The target was a putative transmembrane protein from Methylocaldum.

Target sequence: MILPSLAFTVTLAAAAERWDIDALMHALSRIESGEKRYTEIKTMAVLKEPMRLSGTLSYRAPSFLEKRVLAPFEERYTVDGDSLTIENPAKGIKQTLSLASQPAIWAFVESIRAPLAGDLATLNRFYKISFGGSQRNWLLALVPTEPDMARLVRFVRIRGSNDRIDRIEIEETGGDLSVMTIEHQP

Starting nanobody (numbered sequentially, not by an antibody scheme): QVQLVESGGGLVQPGGSLRLSCAASGFSFGSAIPGWYRQAPGKQRELVARFTSDGGTEYADSVKGRFTISGDNAKNTVYLQMNSLKPEDTAVYYCNAEFPFKPSFFGSADYWGQGTQVTVSS

Here is the predicted structure of the unmutated complex.
């Protein structure tokens, strides 16, 4: 008989695949590994002009995340499991920390790593989460609830399209702002 | 843009003295942690002297008692007084301004000067 059944079926399929936070987490969690170039603009009250940084951001499931600063000077921040390693060759620094002993740093790491692992539970541990936009232009807004992080960071905002993160913004409680833009190949 | 300009380097005999200056523009040194580093030919850059975040100072063991870091906020300038110079002090000396680590994407906001040559004749 009546084709309302076909339209109803199509409508249910479209509604079931709405772009919500669970859909985003699922899409991001399918990323096994990647390395992307970035440009970062830091606007700091103590500087007359913004600072520009560039380098690479690398991920490997389930727990490896690395930021390399290549310009203006080399630095490397490598997270794997509970370990954060900080390297600055120009200053002779190489230091390893436990994330579990550093709640504010751990919360910040998980703002990036937990979404890439599809780990909404860990995100909820550290943040009040808001999600909006469309599949092609989404926004994940994170407001820290962990006390040590909340004293330092007002919010983290992550923007992207489909399974790609395009832009990460961090506003500190003092008003300093960091905006990382991630390059993707056309 | 932040700029750090070193001056005061040169050729000096062993046992002599030099005073290096580092003038900053684009920020106040009171907002940063200043330091001096040096790099001899074929060697890695190394710390010479720095202020610490608690308001103290830190020196490399090889220069303790001979070198002094100081600042003049009115001139937005940091100094390195180098006394009892030795041939092994020969290097390019670099001024550094470190802004403290922040959780926003990791990365210190370090700035470096162009360097000034210090040569201690043997």
């Amino acid at each position: 008989m009546i084709l309302p059944s076909l339209a109803f079926t199509v409508t249910l399929a479209a509604a079931a695949e709405r772009w919500d936070i669970d859909a985003l987490m699922h899409a991001l969690s399918r990323i096994e590994s990647g390395e992307k170039r970035y440009t970062e603009i830091k606007t700091m009250a103590v500087l007359k002009e913004p600072m520009r940084l560039s380098g690479t951001l690398s991920y490997r499931a389930p727990s490896f995340l690395e930021k390399r600063v290549l310009a203006p000077f080399e630095e490397r921040y490598t997270v794997d499991g509970d370990s954060l390693t900080i390297e600055n060759p120009a200053k002779g620094i190489k230091q390893t920390l436990s994330l579990a002993s550093q709640p504010a740093i751990w919360a910040f790491v998980e703002s990036i790593r937990a979404p890439l692992a599809g780990d909404l539970a860990t995100l909820n541990r550290f943040y009040k989460i808001s999600f909006g936009g469309s599949q092609r232009n989404w926004l994940l807004a994170l407001v820290p609830t962990e006390p040590d992080m909340a004293r330092l960071v007002r919010f983290v905002r992550i923007r992207g399209s489909n399974d790609r993160i395009d832009r990460i913004e961090i506003e500190e409680t003092g008003g300093d702002l960091s905006v990382m833009t991630i390059e993707h190949q056309p | 843009q932040v700029q750090l300009v070193e001056s005061g380097g040169g050729l000096v005999q062993p046992g002599g003295s030099l005073r290096l200056s580092c003038a900053a523009s684009g920020f106040s040194f009171g907002s940063a942690i200043p330091g001096w580093y040096r790099q001899a030919p074929g060697k890695q850059r190394e710390l010479v002297a720095r202020f610490t975040s608690d308001g103290g100072t830190e020196y490399a063991d090889s220069v303790k008692g001979r070198f002094t870091i100081s600042g003049d906020n009115a001139k937005n300038t940091v100094y390195l007084q180098m006394n009892s110079l030795k041939p092994e002090d020969t290097a390019v000396y670099y001024c550094n301004a470190e802004f403290p680590f922040k959780p926003s994407f990791f990365g210190s906001a370090d700035y470096w000067g162009q360097g000034t040559q210090v040569t201690v004749s043997s």

All structures and binding effects described here were predicted by computation, and none was measured.

Step 1 applied F105->M + S108->R to the starting nanobody, the first reference, and ranked worse. In CDR3, F105 had packed against target K67, F108, I112, I168, I170 and M180, while S108 hydrogen-bonded to target E75. The variant could not be placed reliably, and neither edit could be blamed alone.

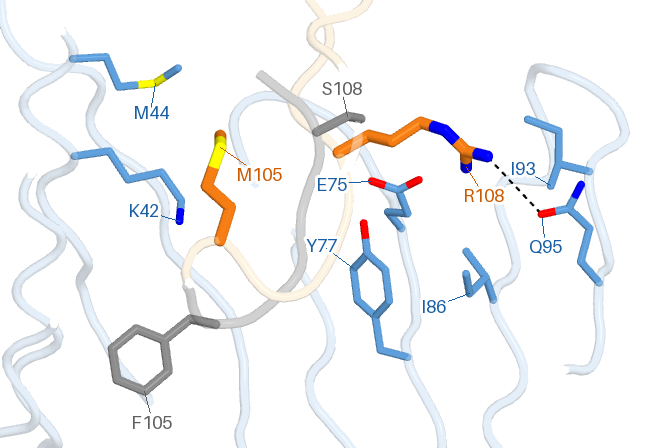
F105->M + S108->R near target K42, E75 and Y77, with old side chains gray, new ones orange and target residues blue. Dashes in these pictures mark polar contacts in a single prediction; the text counts only contacts that most of the models share.

Step 2, S31->Q + F101->L + D110->Q, gave a poorer predicted binder. S31 in CDR1 had touched target V46, F101 had no steady partner, and D110 had formed a salt bridge with target K91. Losing that charge pair was a plausible cost, though the new pose was uncertain.

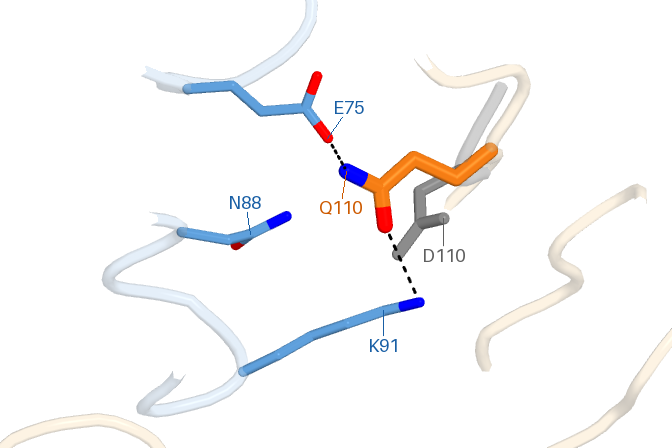
D110->Q beside target E75, N88 and K91.

Step 3, N96->E + F99->S + F105->Y, came out far behind in the prediction. Within CDR3, N96 had only grazed target K91, but F99 had covered target M44, V46 and L47, and F105 had occupied a largely hydrophobic site. No dependable pose emerged. Adding polarity at both greasy patches probably hurt.

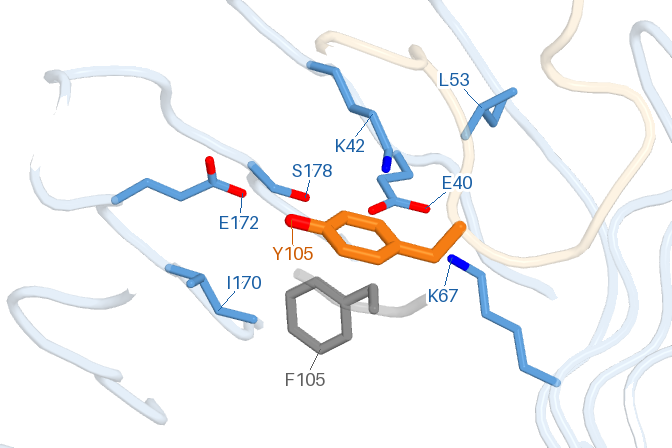
F105->Y near target K42, K67 and I170, with the variant laid onto the reference pose.

In step 4, F99->V was predicted to bind more weakly. Valine is hydrophobic, but may have been too short to cover target M44, V46 and L47 as the ring had. Its own contacts could not be established.

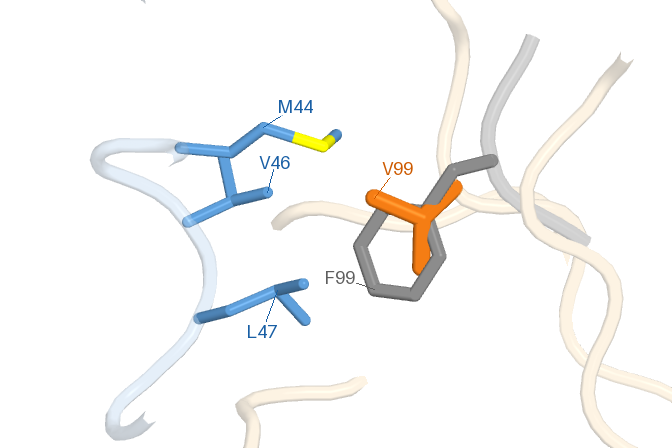
F99->V beside target M44, V46 and L47.

Step 5, F27->I in CDR1, was inferior by the score. F27 had merely brushed target V46 and L47, and the variant had no trustworthy pose, so the contacts did not explain the loss.

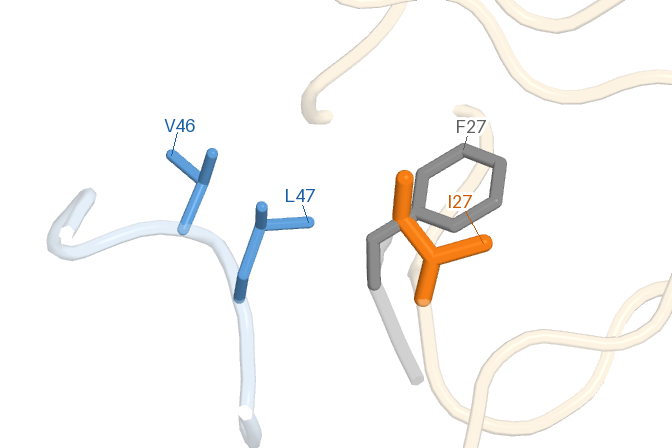
F27->I beside target V46 and L47.

Step 6, N96->Q + F106->N, ranked far worse. N96 had made little contact, whereas F106 had nestled among target Y77, L84, I105, F108 and V109. A small polar amide in that hydrophobic site seemed the likelier cause, but the edits were not separated and the new pose was unresolved.

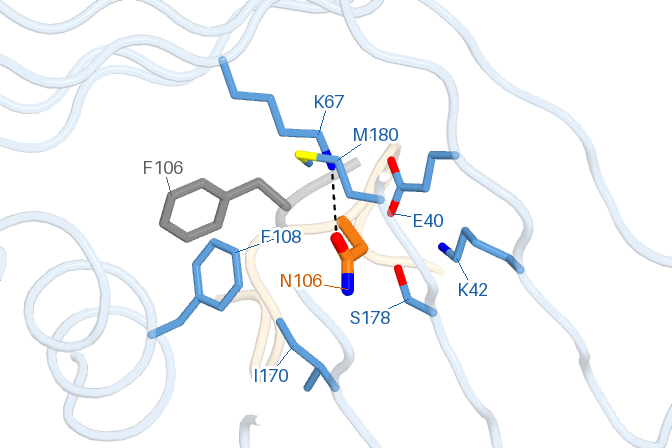
F106->N near target K67, F108, I170 and M180.

With S108->L + A109->V, step 7 came out behind in the prediction. Leucine had no hydroxyl to offer target E75, and valine added bulk where A109 had met target M44 and M51. Without a reliable pose, either could have been responsible.

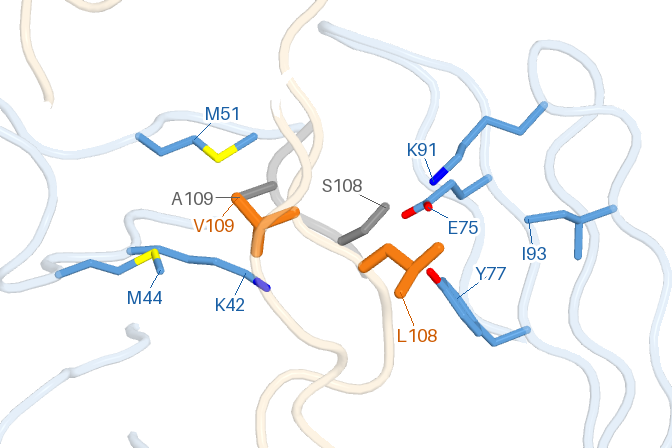
S108->L + A109->V near target M44, M51, E75 and Y77.

Step 8, F99->L, was a poorer predicted binder, and the starting design remained the reference. In this loop, leucine apparently could not replace the ring against target M44, V46 and L47, although its placement was uncertain.

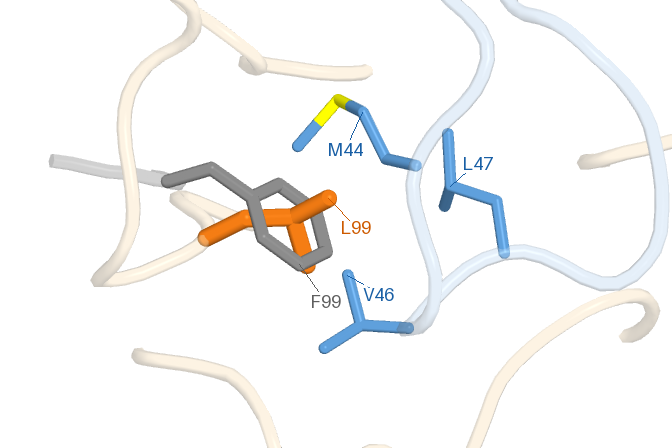
F99->L beside target M44, V46 and L47.

Step 9, F99->L + F101->P + S104->R, ranked better and became the reference. L99 kept the packing against target M44, V46 and L47, and P101, like F101, had no steady partner. S104 had touched target I170 and made a backbone hydrogen bond to target K42; R104 made one to target Y77 instead. Binder F105 lost its hydrogen bond to target K67 and its packing against I168 and I170. Since F99->L alone had ranked worse, one or both companion edits presumably helped, perhaps by rearranging CDR3.

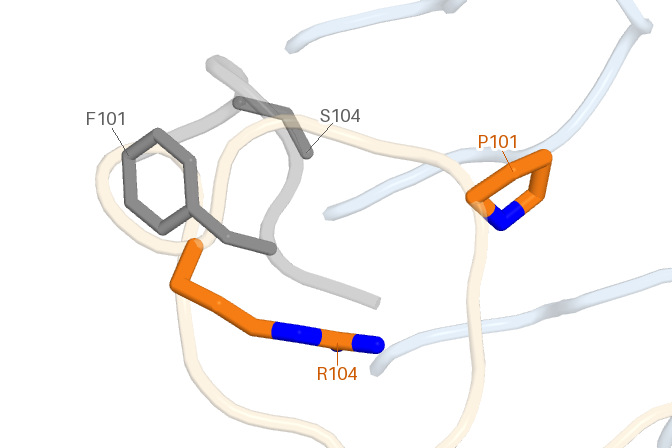
S104->R and F101->P, with the old binder laid onto the new pose and no target residue close enough to draw.

Step 10, F27->R + F105->Y, was predicted to bind far more weakly. In the reference, F27 lay against target L47 and F105 against target L84 and I105. A charge and a hydroxyl probably suited these nonpolar partners poorly, though no firm pose showed it.

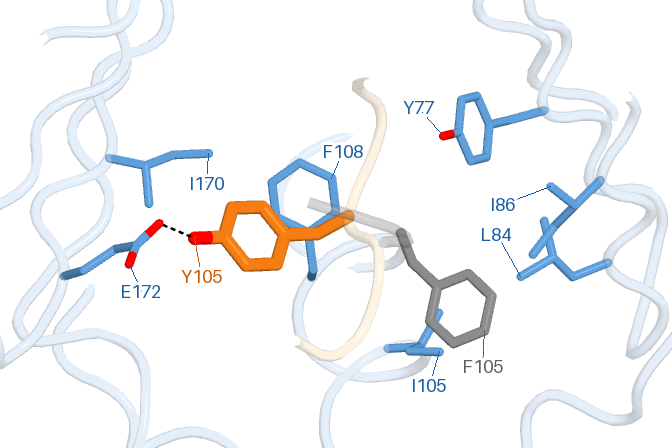
F105->Y among target Y77, L84, I105 and F108.

Step 11, the reversal P101->F, ranked worse. The restored ring gained packing against target E172, so contacts alone did not explain the result. This isolated a benefit of proline, which was kept; its restricted backbone may have favored a useful loop shape.

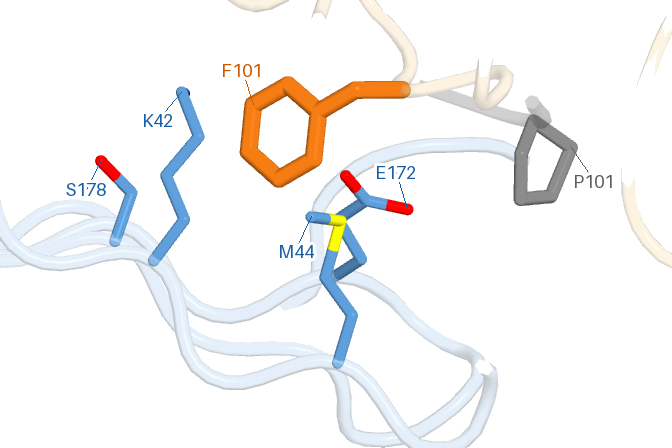
P101->F near target K42, M44 and E172, with the old binder laid onto the new pose.

Step 12, K102->R + Y111->I, was superior by the score, and both edits were carried forward. R102 preserved the salt bridge to target E172. I111 kept contact with target M51 but gave up L47, while binder framework residue V2 gained packing against target L47 and E49 and a backbone hydrogen bond to E49. The smaller side chain may have made room for V2, but neither edit was tested alone.

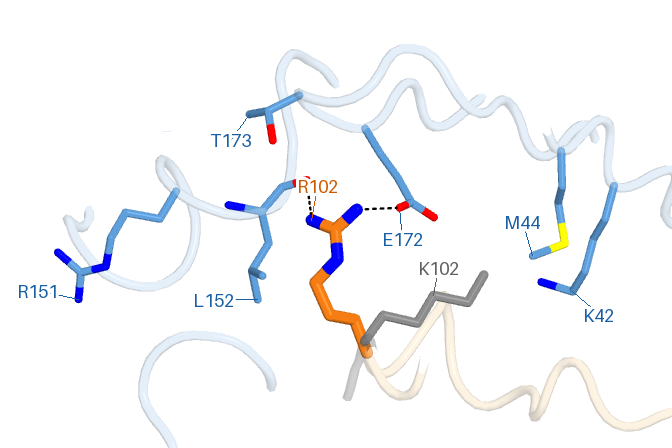
K102->R near target K42, R151 and E172.

Step 13, G26->E + F27->W + G107->R, gave a much poorer predicted binder. E26 packed against target K48 where glycine had made a backbone-to-backbone hydrogen bond. W27 still met target L47, and R107, like the glycine before it, made only glancing contact. The pose shifted, and binder V2 lost its contacts, although binder F105 gained target Y77 and V109. Either glycine may have allowed a backbone shape that larger residues resisted.

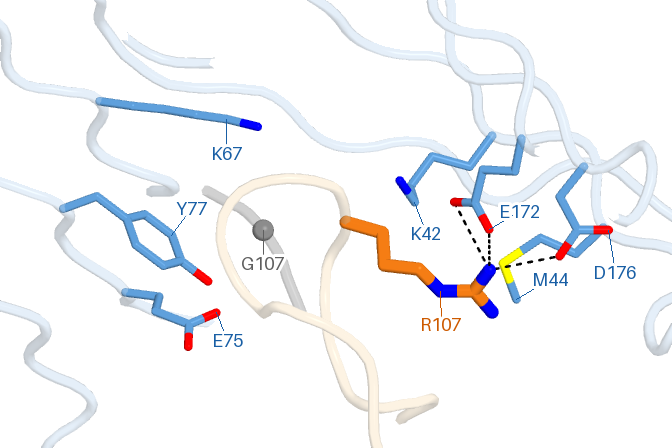
G107->R near target K42, K67, E75 and Y77.

Step 14, L99->F + R104->K + S108->I, came out behind in the prediction. I108 traded serine's hydrogen bonds to target E75 for packing against target K42, M44, L47 and M51. K104 touched target Y77, where R104 had by then lacked a steady partner. In the shifted pose, binder positions 99 and 109 lost target M44, and binder D110 approached the like-charged target E75. The extra packing apparently did not repay these costs.

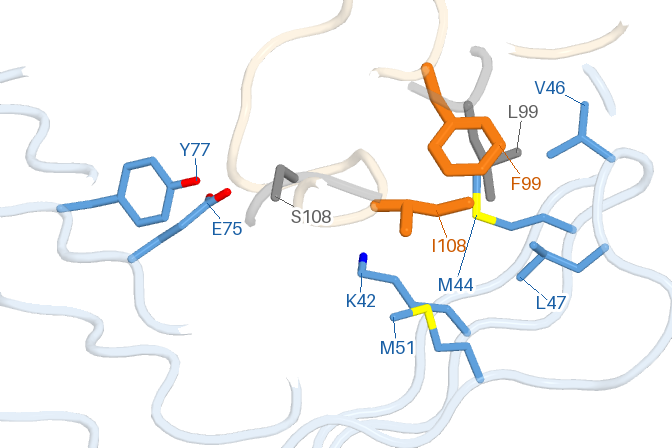
S108->I and L99->F near target M44, V46, L47, M51 and E75.

In step 15, A109->I was predicted to bind more tightly and became the reference. Alanine had touched only target M44; isoleucine reached target K42, M51, L53 and F73, plausibly filling a mostly hydrophobic space. As the pose shifted, binder N96 gained a hydrogen bond to target K91, and binder R104 a salt bridge to target E75. The backbone hydrogen bonds from V2 to target E49 and from S108 to target E75 were lost.

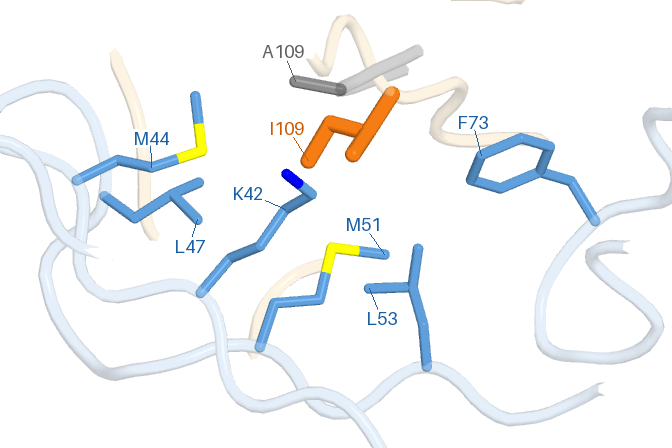
A109->I among target K42, M51, L53 and F73.

Step 16, F27->Y + R102->K + D110->S, was far inferior by the score. F27 had made only light contact, and lysine at 102 had earlier paired with target E172 just as arginine did. Suspicion therefore fell on losing D110, which had packed against target F73, hydrogen-bonded to N88 and formed a salt bridge with K91. No reliable pose was available to check this.

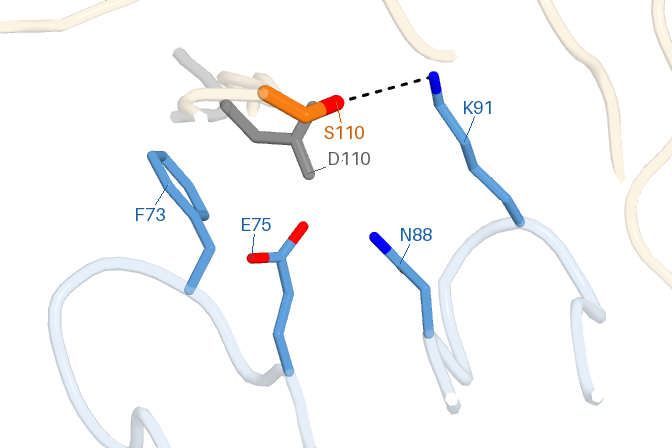
D110->S beside target F73, E75, N88 and K91.

Step 17, L99->R + F105->D + D110->N, ranked far worse and left the reference unchanged. Charges replaced the side chains that had met target L47 and the target's Y77, L84, I105, F108 and V109 cluster, while the charge facing target K91 was removed. Any of these could have hurt, and the pose was undetermined.

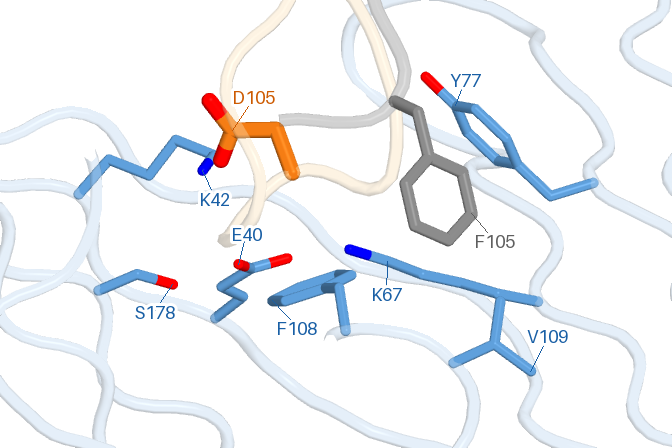
F105->D near target K67, Y77, F108 and V109, with the variant laid onto the reference pose.

The best design came from step 15 and carried F99->L + F101->P + K102->R + S104->R + A109->I + Y111->I. It ranked far better than the start, with a confidently modelled interface.

Final sequence: QVQLVESGGGLVQPGGSLRLSCAASGFSFGSAIPGWYRQAPGKQRELVARFTSDGGTEYADSVKGRFTISGDNAKNTVYLQMNSLKPEDTAVYYCNAELPPRPRFFGSIDIWGQGTQVTVSS

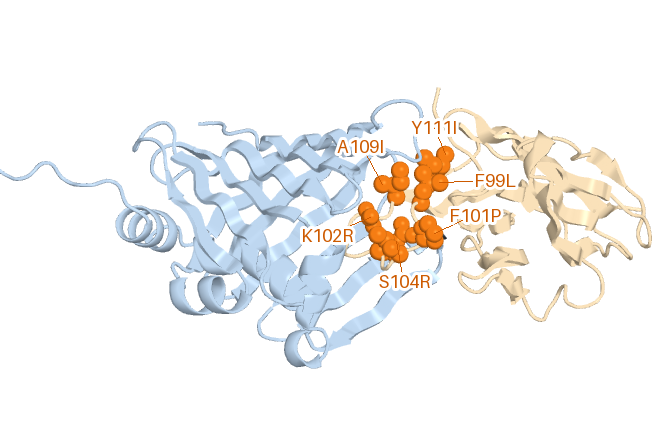
The final complex, with the target pale blue, the binder pale orange and side chains that differ from the start as orange spheres.

The predictions favored a binder whose CDR3 covered two hydrophobic regions of the target. On one, binder F105 met target Y77, L84, I105, F108 and V109, and binder F106 met target A104, I105, F108 and L152. On the other, aliphatic side chains served: L99 against target L47, I109 against target M51, L53 and F73, and I111 against target M51. Proline was preferred to phenylalanine at binder position 101, and leucine at 99 came out ahead only when introduced with P101 and R104.

Around that core, the favored design paired R102 with target E172, R104 with target E75, and E98 and D110 with target K91. It also retained binder G26, F27, G107 and S108. The predictions argued against polar or charged replacements at binder positions 99, 105 and 106, neutralizing D110, and bulky residues at 26, 107 or 108, though these warnings all rested on combined edits.